User: The target is an ankyrin repeat protein from Poales: MDKLLLRAAMLGSVRELNELAQQNTEILLGTTLRGSTCLHISSDFGHQEFSMSVLAINQSLLSSINLDGETPLIVAVRTGHVSLASAMLEMCHQLELSNMILKPDNNGDNVLHHAIRNGHSDLALKLTAVGHGLSKGVNKYNESPLYIAVLSGLNDVSEKLLEILISSHVGINNRNALHAAVTKGNPG

The starting design is a 94-residue minibinder: MSRRRRRRRKRKRDEEKLEKYFDVLLEYKDKHPPFDDEDMIRVFKVLRDAVDNDEDDAEEVVDAVLEVLSDNDGLKEDDIDELLVELAKVFREE

Computed backbone of the complex, before any changes:
């Protein structure tokens, strides 16, 4: 990745971004050794104006993945940047990129797994409302979002996910969550 | 003095401090190849969080930096100490 672009992304400098892009917009395709684009970096730091400016120049960066299989949306969600994640979710909706919202990382953790695992309860509830199918995902360890929500003690999230489970009749992938709920209710 | 004017002065001071941290990390990365872009990004995130939270406990910041660097088997203890010294100089600046 170009050092000036790395600087702009880490500091969130839209002015420096625009100066670089005026010379060559293909500079935005550069990555770190771990495959992170400037959008991954700005998502990690929560630089919303920078991130949206990058997407205005090259919308395809929304679909980029790093070597851990993370989209920029996954990074924004796991780091708890609610406003940035919301802006990206709205963009995915407007572009009919619902599959981008659902895309898991290399561990099979989708954005809902990440929000719950990192304790971002309000963001997790928002994700259940806008991302159909997120609650159905299981990672490589057979962990559903409901399972993690129960173990993490995120009661509002687990109650919402139980509502979705009951109304959809999705039983098999949530057996681990039901075991966790019974275990947590009977602490030894 | 207005709240708007005080907020602008604080933001400017915070930005200048973060720029100094970036320069330290970039120079260190150029001198110590085992310290890569990912280490730089993760350490910078610790430093940004310290600035945003007005953290004044240097030990907390040092411990967080060491935790990030614990995954890097290629960095020797003396090289890590060199980084911590340079970061401490910026941390103490007003």
């Amino acid at each position: 990745m170009d050092k000036l672009l790395l600087r702009a992304a880490m500091l969130g400098s839209v002015r420096e971004l625009n100066e670089l892009a005026q010379q060559n917009t293909e500079i935005l395709l550069g990555t770190t050794l771990r495959g992170s684009t400037c959008l991954h970096i700005s998502s990690d730091f929560g630089h919303q104006e920078f991130s949206m400016s990058v997407l205005a120049i090259n919308q395809s960066l929304l679909s980029s993945i790093n070597l851990d299989g993370e989209t920029p949306l996954i990074v924004a969600v796991r780091t708890g940047h609610v406003s940035l994640a919301s802006a990206m979710l709205e963009m995915c909706h407007q572009l009919e990129l619902s599959n981008m919202i659902l895309k898991p990382d290399n561990n099979g953790d989708n954005v809902l797994h990440h929000a719950i695992r990192n304790g971002h309860s309000d963001l997790a509830l928002k994700l259940t409302a806008v991302g159909h199918g997120l609650s159905k995902g299981v990672n490589k360890y057979n962990e559903s979002p409901l399972y993690i929500a129960v173990l993490s003690g995120l009661n509002d999230v687990s109650e919402k996910l139980l509502e979705i489970l009951i109304s959809s009749h999705v039983g098999i992938n949530n057996r681990n969550a039901l075991h966790a709920a019974v275990t947590k209710g009977n602490p030894g | 003095m207005s709240r708007r004017r005080r907020r602008r002065r604080k933001r400017k001071r915070d930005e200048e401090k973060l720029e100094k941290y970036f320069d330290v990390l970039l120079e260190y990365k150029d001198k110590h190849p085992p310290f890569d872009d990912e280490d730089m990004i993760r350490v910078f995130k610790v430093l940004r969080d310290a600035v945003d939270n007005d953290e004044d406990d240097a030990e907390e910041v040092v411990d967080a930096v060491l935790e990030v660097l614990s995954d890097n088997d290629g960095l020797k203890e003396d090289d890590i100490d060199e980084l911590l010294v340079e970061l401490a100089k910026v941390f103490r600046e007003e």

Where do they meet?

Advisor: The binder's first two helices cover a greasy patch formed by target Leu6, Met10, Leu11, Ile41 and Phe45. Around it lie the target's charged Lys3, Arg7 and Asp44, and a loop carrying Thr32, Leu33 and Arg34. All structures and binding effects here are computed, not measured, and may be mistaken.

User: Binder Leu18, in the first helix, grazes target Leu11. Binder Arg48, in the second, lies against target Phe45 and hydrogen-bonds to its backbone. Would Leu18 to Met with Arg48 to Gln make the binder better?

Advisor: Probably, yes, and this mutant becomes the parent sequence. Met18 and Gln48 only brush the same partners, and the hydrogen bond is gone, as is one from binder Glu38 to target Thr32. The contacts don't explain the predicted gain, and neither edit can be credited alone.

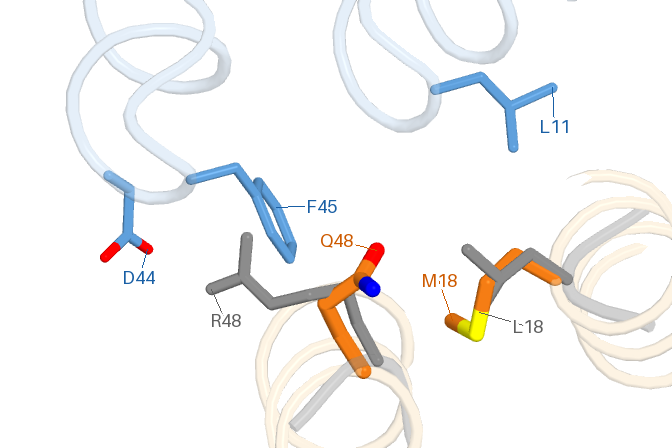
Arg48 to Gln and Leu18 to Met, with old side chains in gray, new ones in orange, and target Leu11, Asp44 and Phe45 in blue. Only one of the repeated predictions is pictured each time, with dashes for its possible hydrogen bonds; a bond that most other predictions lack is treated as absent in the text.

User: Binder Asp30, in the first helix, forms a salt bridge with target Lys3, and binder Phe44, in the second, rests on target Met10 and Phe45. Tell me plainly whether Asp30 to Gln with Phe44 to Trp helps or harms binding.

Advisor: It is predicted to harm it badly. The mutant finds no reliable placement on the target. Losing the charge pair or crowding the patch with a larger ring could be responsible.

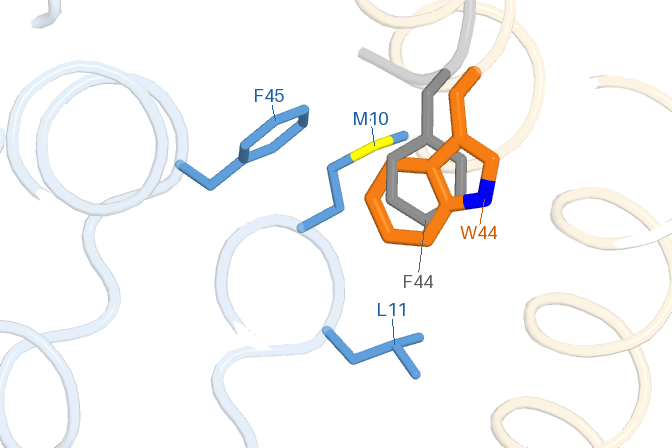
Phe44 to Trp, with target Met10, Leu11 and Phe45.

User: In the parent sequence, first-helix Glu19 forms a salt bridge with target Arg7 and touches Leu11. Does Glu19 to Lys compromise binding?

Advisor: Yes, it is predicted to. Lys19 lies along both residues, but the salt bridge is gone and its positive charge sits near target Arg15. This arginine-bearing edge probably suits an acid better.

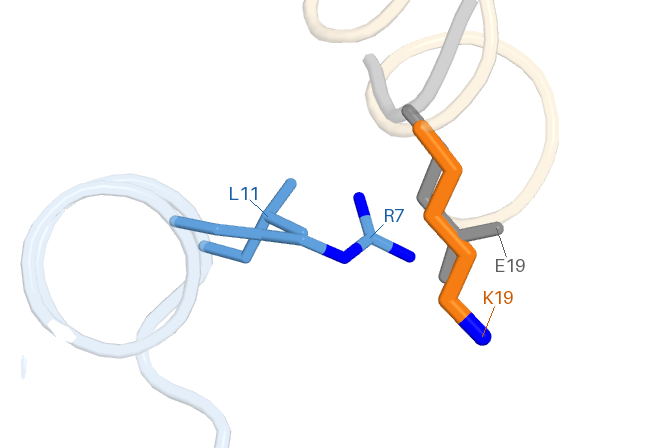
Glu19 to Lys, with target Arg7 and Leu11.

User: Binder Phe22, also in the first helix, covers target Leu6, Arg7 and Met10. Would Phe22 to Gln make the binder better?

Advisor: Probably not; it looks worse. Gln22 touches target Arg7, Met10 and Leu11 but leaves Leu6, and binder Asp23 takes over the Arg7 salt bridge from Glu19. A polar amide is likely a poorer cover for this greasy surface than an aromatic ring.

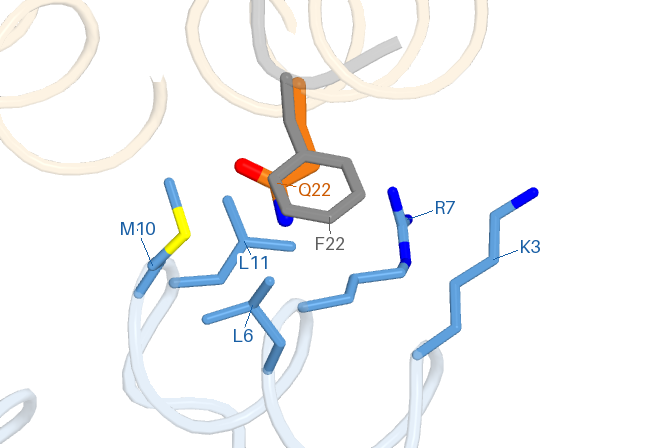
Phe22 to Gln, with target Lys3, Leu6, Arg7, Met10 and Leu11.

User: Back to binder Phe44, which sits against target Met10 and Phe45. Does Phe44 to Leu help or harm?

Advisor: It harms predicted binding. Leu44 keeps both partners, but in the binder's first helix, Glu19 loses its salt bridge, Phe22 shifts from target Leu6 toward Leu11, and Leu26 leaves target Lys3. The phenyl ring may be the right size to seat both helices.

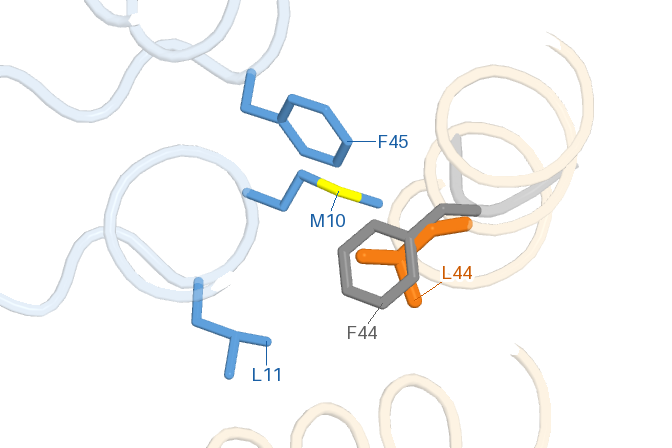
Phe44 to Leu, with target Met10, Leu11 and Phe45.

User: Binder Asp30 pairs with target Lys3. Does Asp30 to Trp compromise binding relative to the parent sequence?

Advisor: Yes, the prediction is weaker. Trp30 makes no lasting contact with the target. The cost may come from leaving a bulky ring without a partner, from losing the charge pair, or both.

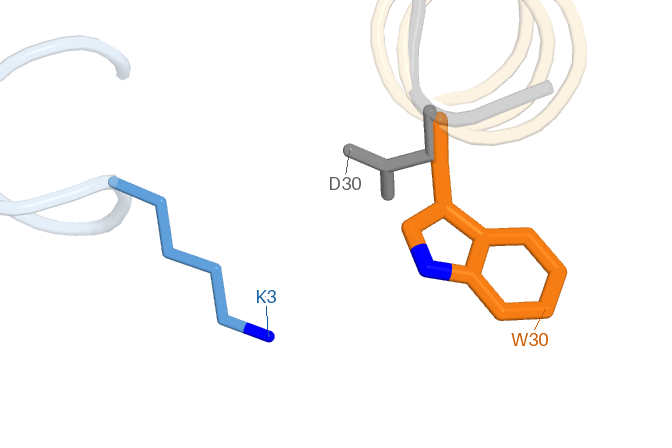
Asp30 to Trp, with target Lys3.

User: Binder Met40, in the second helix, touches target Met10. Would Met40 to Val make the binder better?

Advisor: Probably not; it looks far worse. Val40 still reaches target Met10, though binder Ile41 no longer does. Valine is short, branched near the backbone and less comfortable in helices, so it may disturb how this stretch meets the patch.

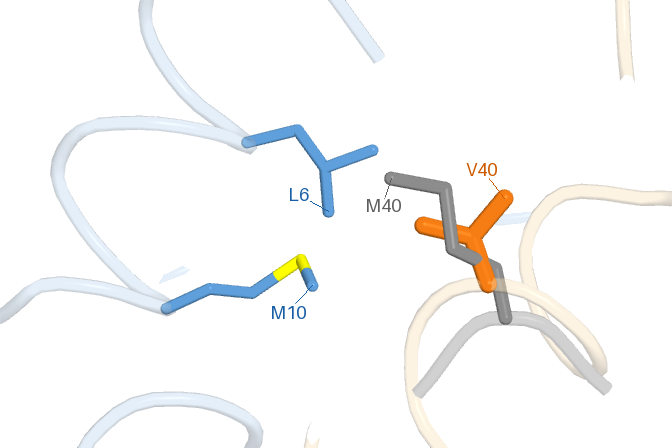
Met40 to Val, with target Leu6 and Met10.

User: Take binder Glu19 again, with its bridge to target Arg7 and its contact with Leu11. Tell me plainly whether Glu19 to Asn helps or harms.

Advisor: It is expected to harm binding. Asn19 hydrogen-bonds to target Arg7 but no longer touches Leu11, and binder Ile41 trades target Met10 for Leu6. Glutamate's charge and extra length may both count.

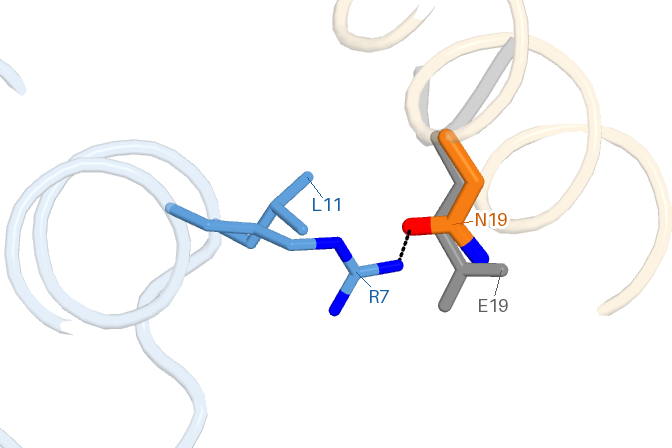
Glu19 to Asn, with target Arg7 and Leu11.

User: Binder Glu19 meets target Arg7 and Leu11, while binder Asp37, at the start of the second helix, touches target Thr32. Does Glu19 to Ile with Asp37 to Leu compromise binding?

Advisor: Yes, severely, by the prediction. Ile19 keeps only Leu11, leaving binder Asp23 to pair with target Arg7, and Leu37 touches target Leu6 and Thr32. Both positions may prefer polar groups, but this mutant cannot apportion the loss.

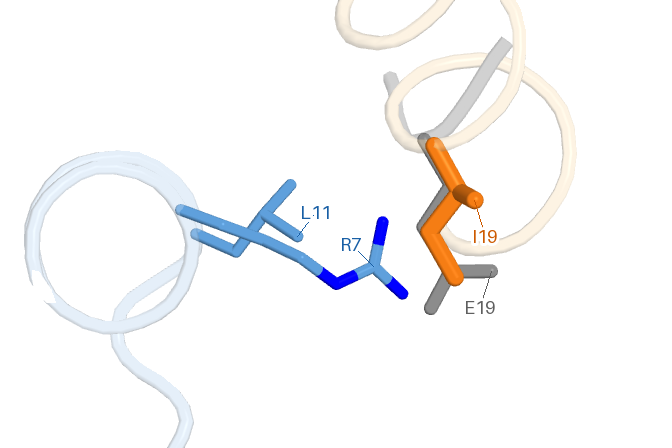
Glu19 to Ile, with target Arg7 and Leu11.

User: Binder Glu38, in the second helix, lies against target Arg34 and forms a salt bridge with it. Would Glu38 to Asp make the binder better?

Advisor: Probably, yes, and this is the new parent sequence. Asp38 gives up the salt bridge but stays against Arg34, and it hydrogen-bonds to target Thr32 and the backbone of Leu33 and Arg34. Binder Ile41 also gains target Leu6. The shorter side chain seems to put its carboxylate just where the loop can hold it.

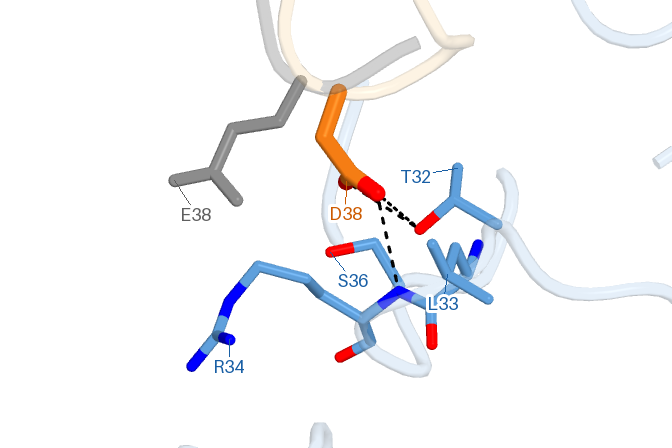
Glu38 to Asp, with target Thr32, Leu33, Arg34 and Ser36.

User: Binder Met40 now touches both target Leu6 and Met10. Does Met40 to Tyr help or harm?

Advisor: It harms predicted binding greatly, and no dependable bound arrangement emerges. A rigid ring may be too large here. Since valine also fares badly, the position seems to need methionine's slim, flexible chain.

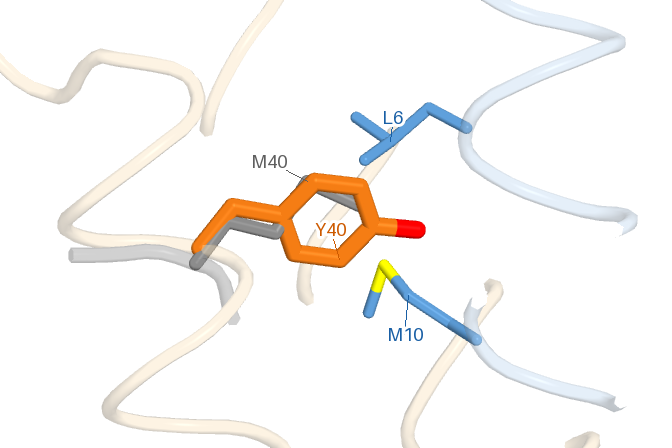
Met40 to Tyr, with target Leu6 and Met10.

User: Binder Asp37 now lies against target Leu6 and Thr32. Does Asp37 to Ile compromise binding?

Advisor: Yes, the predicted loss is large. Ile37 touches the same two residues, but binder Asp38 no longer nestles against Thr32. The earlier mutant containing Leu37 also does poorly, which suggests that a purely greasy side chain is a bad fit beside this loop.

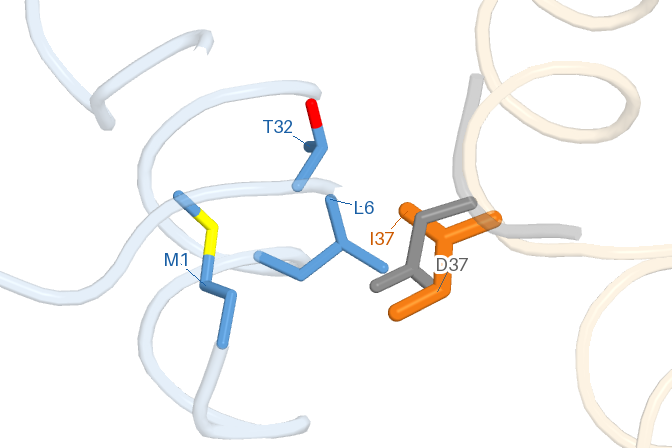
Asp37 to Ile, with target Met1, Leu6 and Thr32.

User: Binder Glu19 still meets target Arg7 and Leu11, and binder Leu26, further along that helix, leans on target Lys3. Would Glu19 to Asp with Leu26 to Lys make the binder better?

Advisor: Probably not; it looks worse. Asp19 keeps the salt bridge but misses Leu11, Lys26 puts a positive charge beside target Lys3, and binder Phe22 loses target Leu6. Either the shorter reach or the repulsion could account for it.

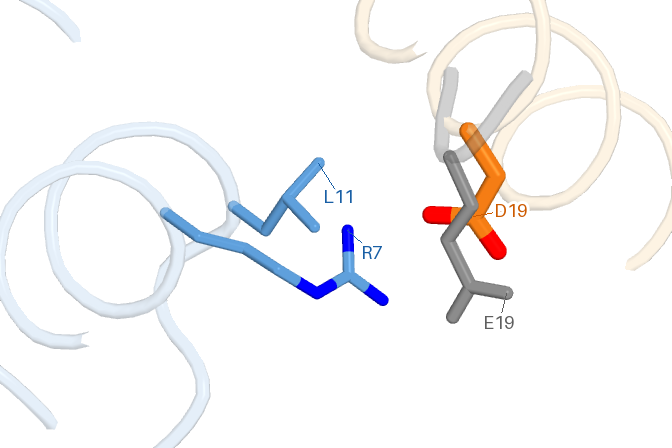
Glu19 to Asp, with target Arg7 and Leu11.

User: Return to binder Asp37, against target Leu6 and Thr32. Tell me plainly whether Asp37 to Gln helps or harms.

Advisor: It is predicted to help, and the mutant becomes the parent sequence. Gln37 keeps both contacts and reaches target Met1, hydrogen-bonding to its backbone. Its length and polar tip probably provide what leucine and isoleucine cannot. The gain comes although binder Met40 leaves target Met10 and binder Asp30 loses its bridge to Lys3, so that bridge appears dispensable.

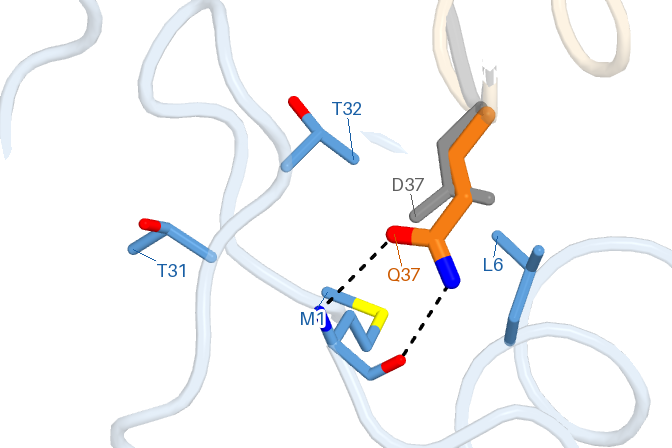
Asp37 to Gln, with target Met1, Leu6, Thr31 and Thr32.

User: Binder Phe91, in the fourth helix, has no stable contact with the target. Does Phe91 to Trp compromise binding?

Advisor: No, it roughly matches the parent sequence in predicted binding, and the edit is not kept. Trp91 also stays clear of the target, which probably explains the indifference.

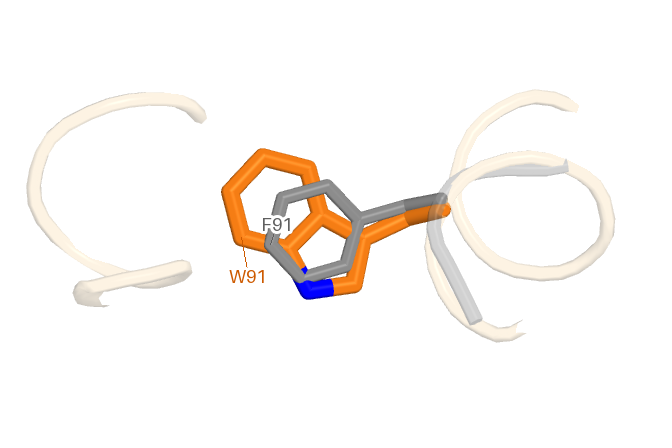
Phe91 to Trp, with no target residue near enough to draw.

User: Binder Asp36, in the loop before the second helix, touches target Leu33. Binder Gln37 meets target Met1, Leu6 and Thr32. Would Asp36 to Phe with Gln37 to Glu make the binder better?

Advisor: Probably not; it looks worse. Phe36 gains no partner beyond Leu33. Glu37 hydrogen-bonds to the backbone of target Met1 and Leu33 and keeps Thr32, but no longer lies against Met1 or Leu6. Binder Met40 regains target Met10. A neutral amide may suit position 37 better, though the ring at 36 could equally be the cause.

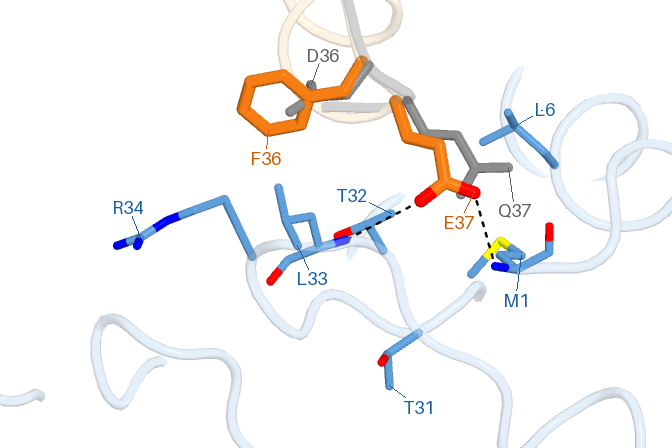
Gln37 to Glu and Asp36 to Phe, with target Met1, Leu6, Thr31, Thr32, Leu33 and Arg34.

User: Which design comes out best?

Advisor: The one carrying Leu18 to Met, Asp37 to Gln, Glu38 to Asp and Arg48 to Gln. It is predicted to bind far better than the start, with a confidently modelled interface. Its sequence is: MSRRRRRRRKRKRDEEKMEKYFDVLLEYKDKHPPFDQDDMIRVFKVLQDAVDNDEDDAEEVVDAVLEVLSDNDGLKEDDIDELLVELAKVFREE

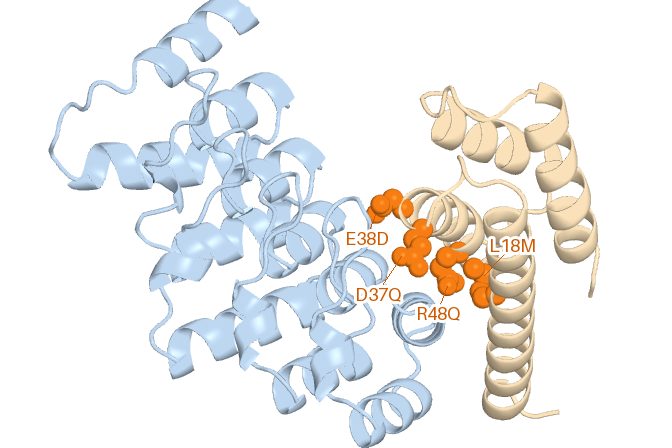
The final complex, with the target in pale blue, the binder in pale orange and side chains that differ from the start as orange spheres.

User: So what does this target want from a binder?

Advisor: The predictions favor a closely fitted hydrophobic center. Binder Phe22, Met40, Ile41 and Phe44 cover the patch formed by target Leu6, Met10, Leu11, Ile41 and Phe45. Positions 22 and 44 do best with phenylalanine and position 40 with methionine, while binder Ile41 is never varied.

Around that center they favor polar side chains of the right length: glutamate at 19 to reach target Arg7 and Leu11, glutamine at 37 for the Met1 backbone, and aspartate at 38 for the loop from Thr32 to Arg34. Binder Lys45 pairs with target Asp44 and binder Leu26 leans on target Lys3, though neither is tested alone.

The predictions argue against resizing the central side chains or making position 22 polar, against purely greasy residues at 37, against tryptophan at 30, and against positive charge facing the target's arginines.